Scientist: A tryptophan sits on a strand of our target, guanylate kinase from a Chloroflexota bacterium, with arginines nearby. The target sequence is: MGAGLAIPAQGRLFVLTGSSGSGKDAVIEGLLARIPNLRRAVTAITRAPRPNEREGVNHYFISDAEFDRWLAEGRFLEWARVFGRRYGTPRAEVDRLLGAGHDVILRIDPQGAAAVREQIPAVPVIFLRAENSAELERRLRERGEDEQSLRSRQAQLSADDQFGRTCQHQVVNRRDRLDQAVAEIAAIIGGAS

The starting design, a helical minibinder, is: MTLDEAYRRALREYMSENSALQAMLDYLERNGGSDEDIQAVKQAQNANDRRIKAIQRIYRRLR

This is the structural model for those sequences.
């Protein structure tokens, strides 16, 4: 077995998703601080920068016409409209970071995570749970609440939970234990995939 | 007509509709349009976004 040319390993893509109130933003901040090789992809947005924002740092600030062009060319991995502004994750941003050997993490909701996994079936998806969602479900069952109310709430909680069970990894973000959730996810990124 | 040609035509039409709806929204916001009318246009934009996402999904699956 002779020595061959070392081919640089391409970085890995990860998706962090979770239920409403799970704390995805705080977890991402903690992961970026803890893992020097990890990057969050810069998104494109169709609004002007705020005074404290910089091109290529906070967002790529592009026109509606340019957003339309990128969308038509299939250049977004995922995109959405929020309060009249369109946001998208450029494929080229993700590809550039991965090609440079960085690991990349996307923070997106469960429906967006499903869309990314549809396109990239092997992508590791980490589902972040709020501590209270499981407790809330148990409390409603223990109370014997009206069946119609329980079914409606349970269906929504069940849909998020059902998606979470299909994810390769599930992590609970317990109140006042953000550091534990960050450490658990960092271990997933660093070793197990 | 090929899948690509059909897709590109549909996408172009939906994006043109979004542009037209944005122009209408800009007019209403500049000229004091009612909240009800502004929300109706925003709802039309959101519906059109869903159409775009749907044809993108189909195209990705079939190409």
């Amino acid at each position: 077995m002779g020595a061959g040319l070392a081919i640089p390993a391409q970085g890995r893509l990860f998706v962090l998703t979770g239920s409403s109130g799970s704390g995805k933003d705080a977890v991402i901040e903690g992961l970026l601080a803890r893992i020097p090789n990890l990057r969050r992809a810069v998104t494109a947005i169709t609004r002007a920068p705020r005074p404290n924002e910089r091109e290529g740092v906070n967002h790529y600030f592009i026109s509606d016409a340019e957003f339309d062009r990128w969308l038509a060319e299939g250049r977004f991995l995922e995109w959405a409209r929020v309060f009249g502004r369109r946001y998208g994750t450029p494929r080229a941003e993700v590809d550039r970071l991965l090609g440079a050997g960085h690991d990349v993490i996307l923070r997106i909701d469960p429906q967006g995570a499903a869309a990314v996994r549809e396109q990239i079936p092997a992508v590791p998806v980490i589902f972040l749970r709020a501590e209270n969602s499981a407790e809330l479900e148990r409390r409603l069952r223990e109370r014997g609440e009206d069946e119609q109310s329980l079914r409606s709430r349970q269906a929504q909680l069940s849909a998020d939970d059902q998606f979470g069970r299909t994810c390769q990894h599930q992590v609970v973000n317990r109140r006042d234990r953000l550091d534990q959730a960050v450490a658990e996810i960092a271990a997933i990124i660093g070793g197990a995939s | 007509m090929t899948l690509d040609e059909a897709y590109r035509r549909a996408l172009r039409e939906y994006m043109s509709e979004n542009s037209a709806l944005q122009a209408m929204l800009d007019y209403l916001e500049r000229n004091g349009g009612s909240d009800e009318d502004i929300q109706a246009v925003k709802q039309a934009q959101n519906a059109n976004d869903r159409r775009i996402k749907a044809i993108q999904r189909i195209y990705r699956r079939l190409r």

Colleague: That is the target's Trp79. Every structure and outcome here comes from a prediction model, and real binding may differ. Each mutant is built on and compared with the template, the best design so far.

Scientist: Take D49L+R60H. The binder's Asp49 rests on the target's Trp79 and forms a salt bridge with Arg81, while its Arg60 pairs with the target's Glu118 and touches Gln119. Does this reduce affinity?

Colleague: Yes, predicted affinity drops sharply, and no reliable bound arrangement emerges. Losing charge pairs at both positions probably explains it, though their shares can't be separated.

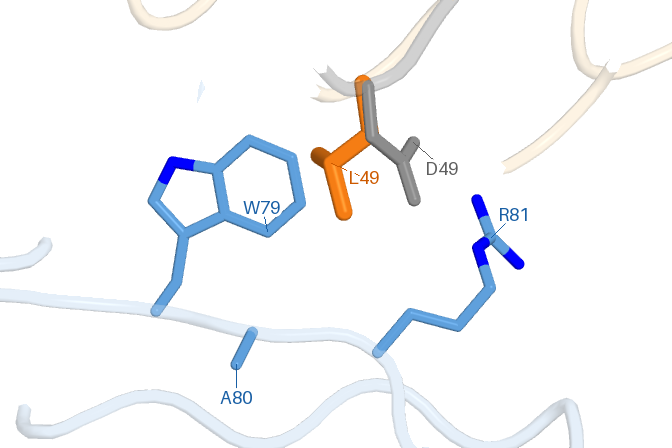
D49L laid onto the earlier pose near Trp79 and Arg81, with the old side chain gray, the new one orange and target residues blue. Only one of the repeated predictions is pictured each time, with dashes for its possible hydrogen bonds; the text follows the consensus of the predictions, so the two can differ.

Scientist: In N46Q+Q56E, the binder's Asn46 grazes the target's Arg81, and its Gln56 hydrogen-bonds to Trp79. Does this mutant outperform the template?

Colleague: No, they are predicted to perform alike, so the template stays. Gln46 makes no lasting contact. Glu56 keeps the bond, plausibly because either side chain can accept it from the indole NH.

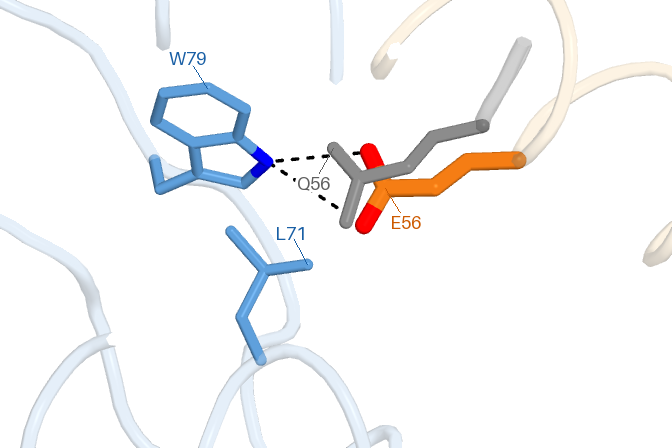
Q56E beside the target's Leu71 and Trp79.

Scientist: The binder's Gln45 lies against the target's Arg81. Is binding worse or better with Q45M?

Colleague: Better in the model, making this the new template. Met45 still lies against Arg81, and may suit the hydrocarbon part of that side chain. The binder's Tyr14 also gains contacts with the target's Leu71, Trp79 and Arg86, while its Met15 leaves Leu71.

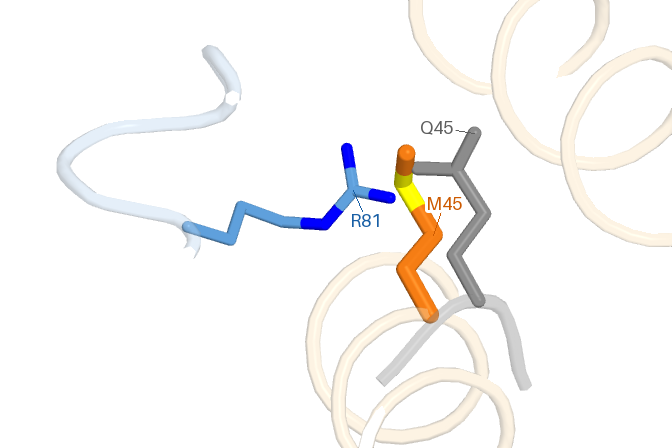
Q45M next to the target's Arg81.

Scientist: Now Y14V+N18D+Q56V. Besides Tyr14, that replaces the binder's Asn18 and Gln56, hydrogen-bonded to the target's Arg81 and Trp79 respectively. Does it weaken or strengthen the association?

Colleague: It is expected to weaken it. Asp18 forms a salt bridge with Arg81, but Val14 loses hold of the target, Val56 only brushes Leu71, and the binder's Arg60 leaves Glu118 and Gln119. Small gains elsewhere apparently can't compensate.

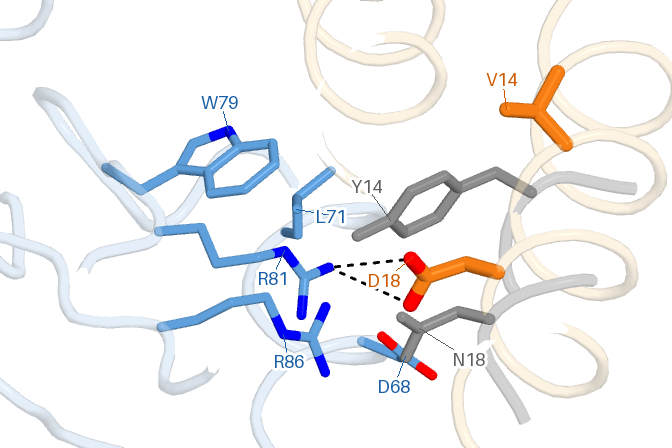
Y14V and N18D near the target's Leu71, Trp79, Arg81 and Arg86.

Scientist: What about N46E+K53D+R57H? Besides the peripheral Asn46, it replaces the binder's Lys53, which lies on the target's Trp79 and bonds to its backbone, and Arg57, which touches the target's Glu118. Would it bind better or worse?

Colleague: Far worse, by prediction, with no dependable placement. Swapping positive charge for negative near Glu118 may be unfavorable, but no single mutation can be blamed.

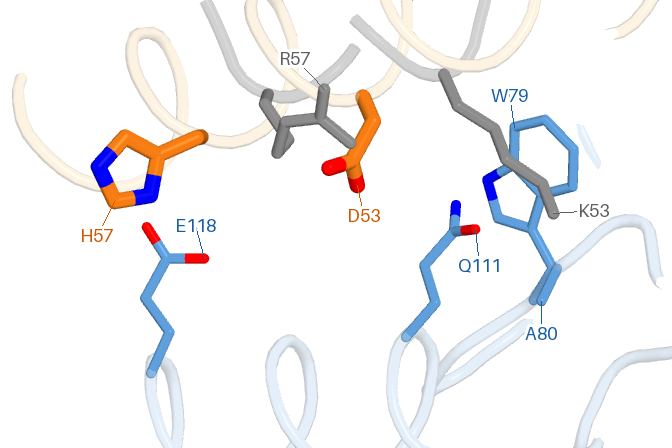
K53D and R57H with the target's Trp79, Gln111 and Glu118.

Scientist: N46Q+D49E+Q56F changes the binder's light touch on the target's Arg81, its salt bridge there, and its hydrogen bond to Trp79. Does it help or hurt?

Colleague: It hurts predicted binding badly, leaving the docking uncertain. N46Q was tolerated earlier, so suspicion falls on the others. Glutamate keeps the charge but may overreach, and phenylalanine can't make the bond.

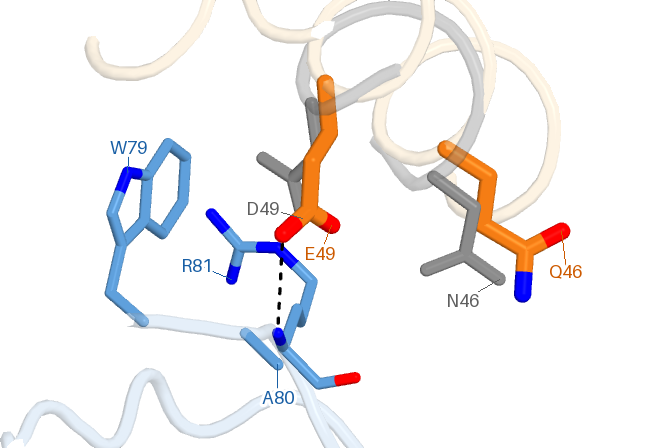
D49E and N46Q near the target's Trp79 and Arg81.

Scientist: In K53E+Q56P+R61H, the binder's Lys53 and Gln56 both engage the target's Trp79, and its Arg61 skims Glu118. Does affinity fall?

Colleague: Yes, steeply in the prediction, and the model can't settle on a complex. Proline probably disrupts the second helix, and an acid at 53 may add to the damage.

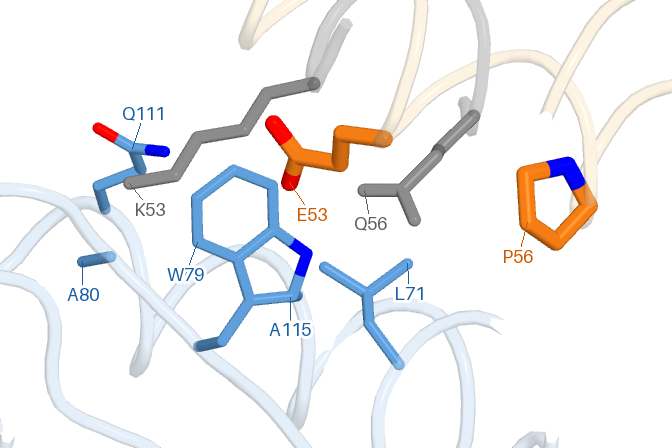
K53E and Q56P near the target's Leu71, Trp79 and Ala115.

Scientist: The binder's Glu29, on the first helix, has no stable contact with the target. Does E29Q beat the template?

Colleague: No, computed binding is about equal, and the template stands. Gln29 also stays clear of the target, so the charge there seems unimportant.

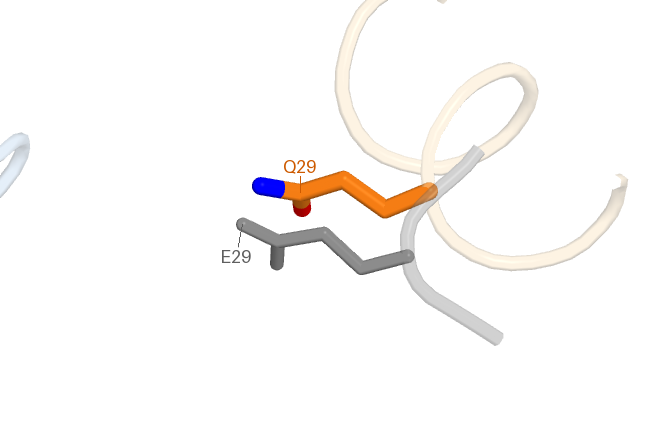
E29Q, with no target residue close enough to draw.

Scientist: Consider Y14R+N46D+R57K. The binder's Tyr14 contacts the target's Leu71, Trp79 and Arg86, its Asn46 grazes Arg81, and its Arg57 meets Glu118. Is binding worse or better?

Colleague: Worse, as modelled. Lys57 keeps its contact, but neither Arg14 nor Asp46 holds the target. The binder's Met15 regains Leu71, while its Asn18 loses Arg81. Removing the tyrosine is the likeliest cost.

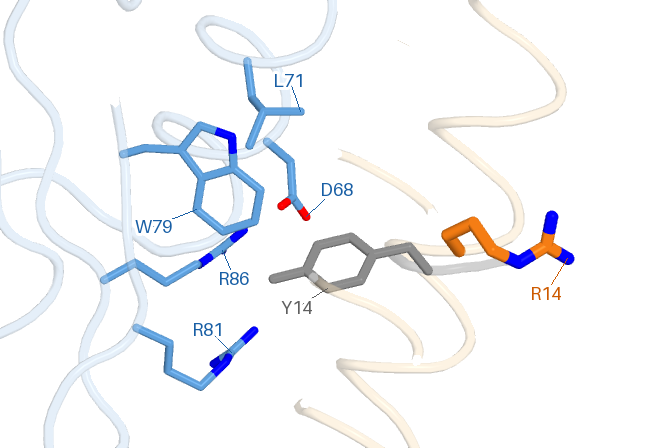
Y14R facing the target's Leu71, Trp79, Arg81 and Arg86.

Scientist: Y14W+N46H+Q56N replaces that same tyrosine and asparagine, plus the binder's glutamine bonded to the target's Trp79. Is the association weakened or strengthened?

Colleague: Greatly weakened, the model predicts. The binder's His46 reaches the target's Arg81, but Trp14 finds no firm contact, and Asn18 again loses its bond. Asn56 barely meets Leu71 and Trp79. Aromaticity alone seems insufficient at 14, and asparagine may be too short at 56.

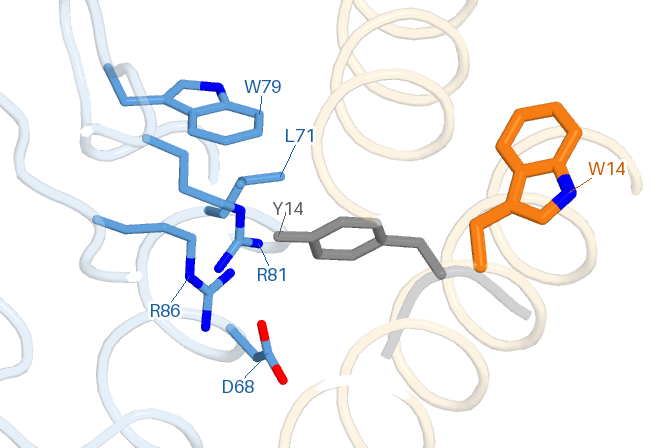
Y14W near the target's Leu71, Trp79, Arg81 and Arg86.

Scientist: The binder's Met15 sits against the target's Asp68 and Ala72, and its Met45 against Arg81. Would M15Y+M45E bind better or worse than the template?

Colleague: Much worse, in the prediction. Yet Glu45 adds a salt bridge to Arg81, and Tyr15 bonds to the backbone of Asp68, though it leaves Ala72. The contacts don't readily explain so large a drop.

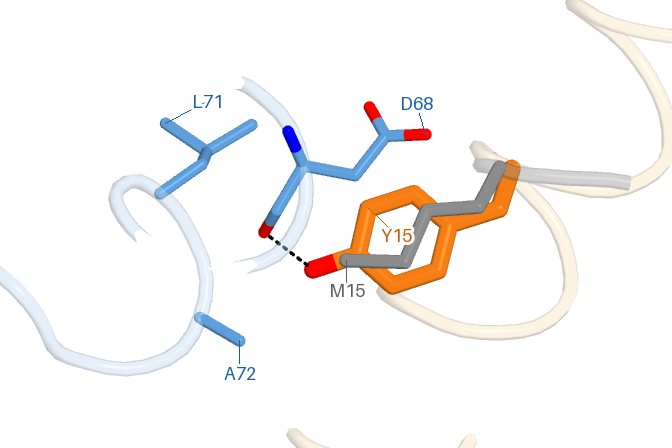
M15Y beside the target's Asp68, Leu71 and Ala72.

Scientist: In K42Y+I52F+A54V, the binder's Lys42 and Ala54 make no regular target contact, while its Ile52 leans on the target's Trp79. Help or hurt?

Colleague: It helps predicted binding and becomes the template. Tyr42 reaches the target's loop at Phe83 and Gly84, Phe52 stays on Trp79, and Val54 remains off the interface. The added loop contact is a plausible reason, although all three changed together.

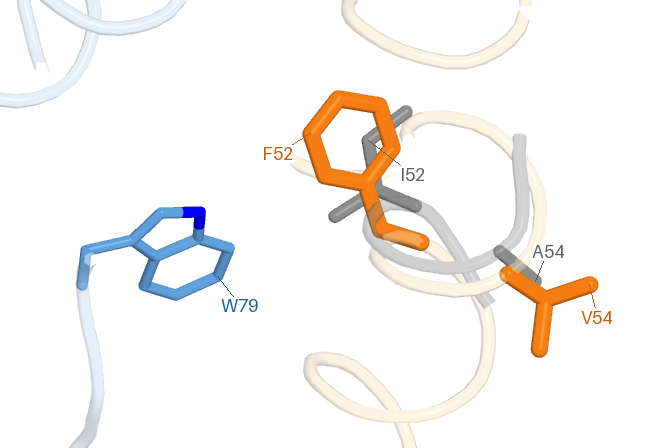
I52F and A54V, shown with the target's Trp79.

Scientist: D49N alone alters the binder's aspartate that touches the target's Trp79 and pairs with Arg81. Does it reduce affinity?

Colleague: Yes, the expected loss is large. Asn49 still touches both residues and hydrogen-bonds to Arg81, but the salt bridge is gone. With shape nearly unchanged, this points to the negative charge itself.

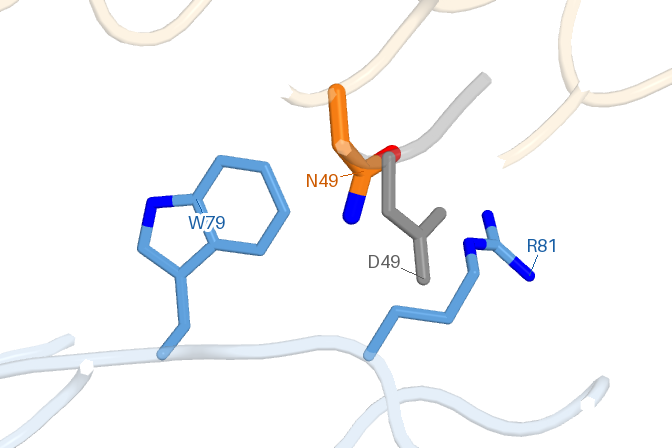
D49N against the target's Trp79 and Arg81.

Scientist: The binder's Phe52 and Lys53 both press on the target's Trp79, and the lysine bonds to its backbone. Does F52L+K53H outperform the template?

Colleague: Yes, it is predicted to, and it takes over as template. Leu52 touches both Leu71 and Trp79 on the target, perhaps fitting between them more snugly. His53 stays on Trp79 without the backbone bond, so that bond looks dispensable. Either mutation could supply the gain.

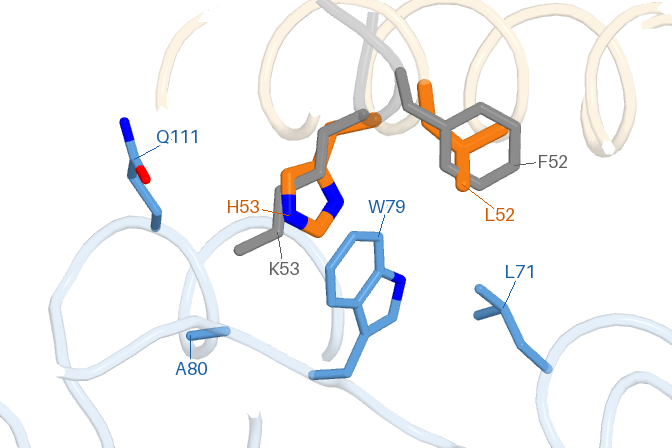
F52L and K53H around the target's Leu71 and Trp79.

Scientist: The binder's Asn46 still skims the target's Arg81, and its Arg57 lies against Glu118. Is binding worse or better with N46Q+R57L?

Colleague: Neither; the prediction hardly moves, so the template is kept. Gln46 loses that faint contact, while Leu57 still meets Glu118. Position 57 apparently needs no positive charge.

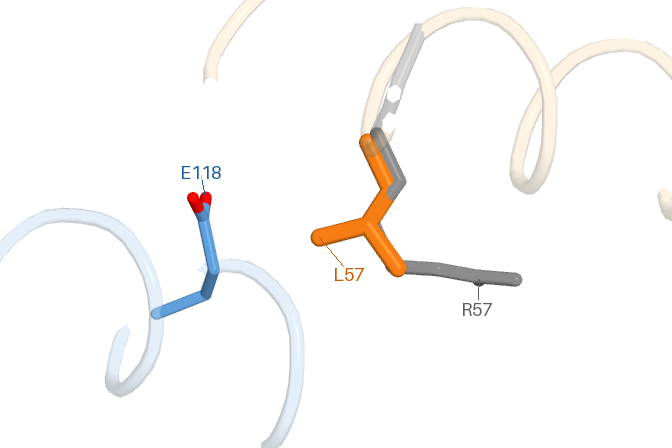
R57L next to the target's Glu118.

Scientist: The binder's Ala47 has no consistent target contact. Does A47S weaken or strengthen the association?

Colleague: Neither, in the model, and it isn't carried forward. Ser47 doesn't engage the target either, so its hydroxyl probably has little to offer.

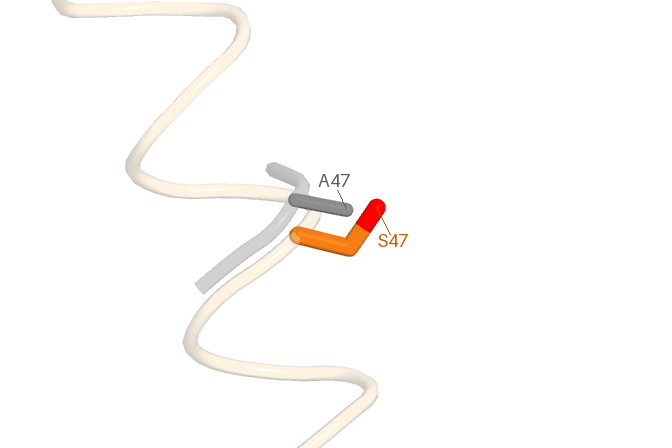
A47S, with no target residue near enough to show.

Scientist: Which design comes out best overall?

Colleague: The one carrying K42Y+Q45M+I52L+K53H+A54V relative to the start, which it is predicted to outbind by a wide margin: MTLDEAYRRALREYMSENSALQAMLDYLERNGGSDEDIQAVYQAMNANDRRLHVIQRIYRRLR

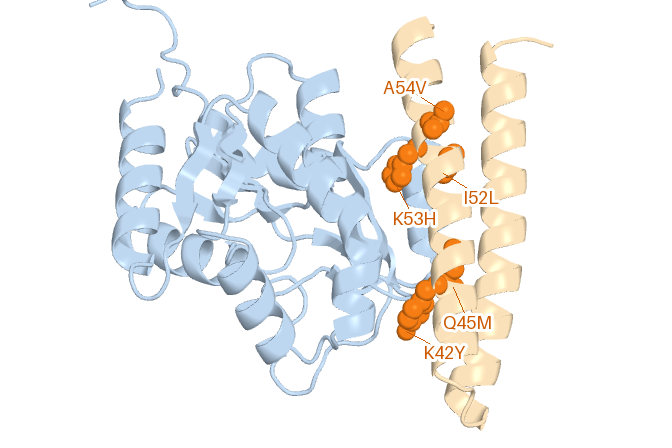
The final complex, with the target pale blue, the binder pale orange and side chains that differ from the start as orange spheres.

Scientist: So what does this target want from a binder?

Colleague: The predictions favor surrounding its Trp79 and Arg81. The clearest preference is aspartate at binder position 49, touching the first and pairing with the second. Around Trp79 they favor Tyr14 and Leu52, both also reaching the target's Leu71, plus His53 and a hydrogen-bond acceptor of glutamine's length at 56. Against Arg81 they favor Met45, with hydrogen bonds from Asn18 and Tyr14.

At the edges, the binder's Tyr42 covers the target's Phe83 and Gly84, Leu11 meets Ala72, Met15 meets Asp68, and Arg60 pairs with Glu118. Binder positions 29, 46, 47 and 57 look more tolerant.

Above all, the predictions argue against neutralizing Asp49. On evidence from combined mutations, they also discourage replacing Tyr14, putting an acid at 53, and using proline or a side chain that loses the hydrogen bond at 56. Extra salt bridges to Arg81, from 18 or 45, appear only in mutants predicted to bind worse.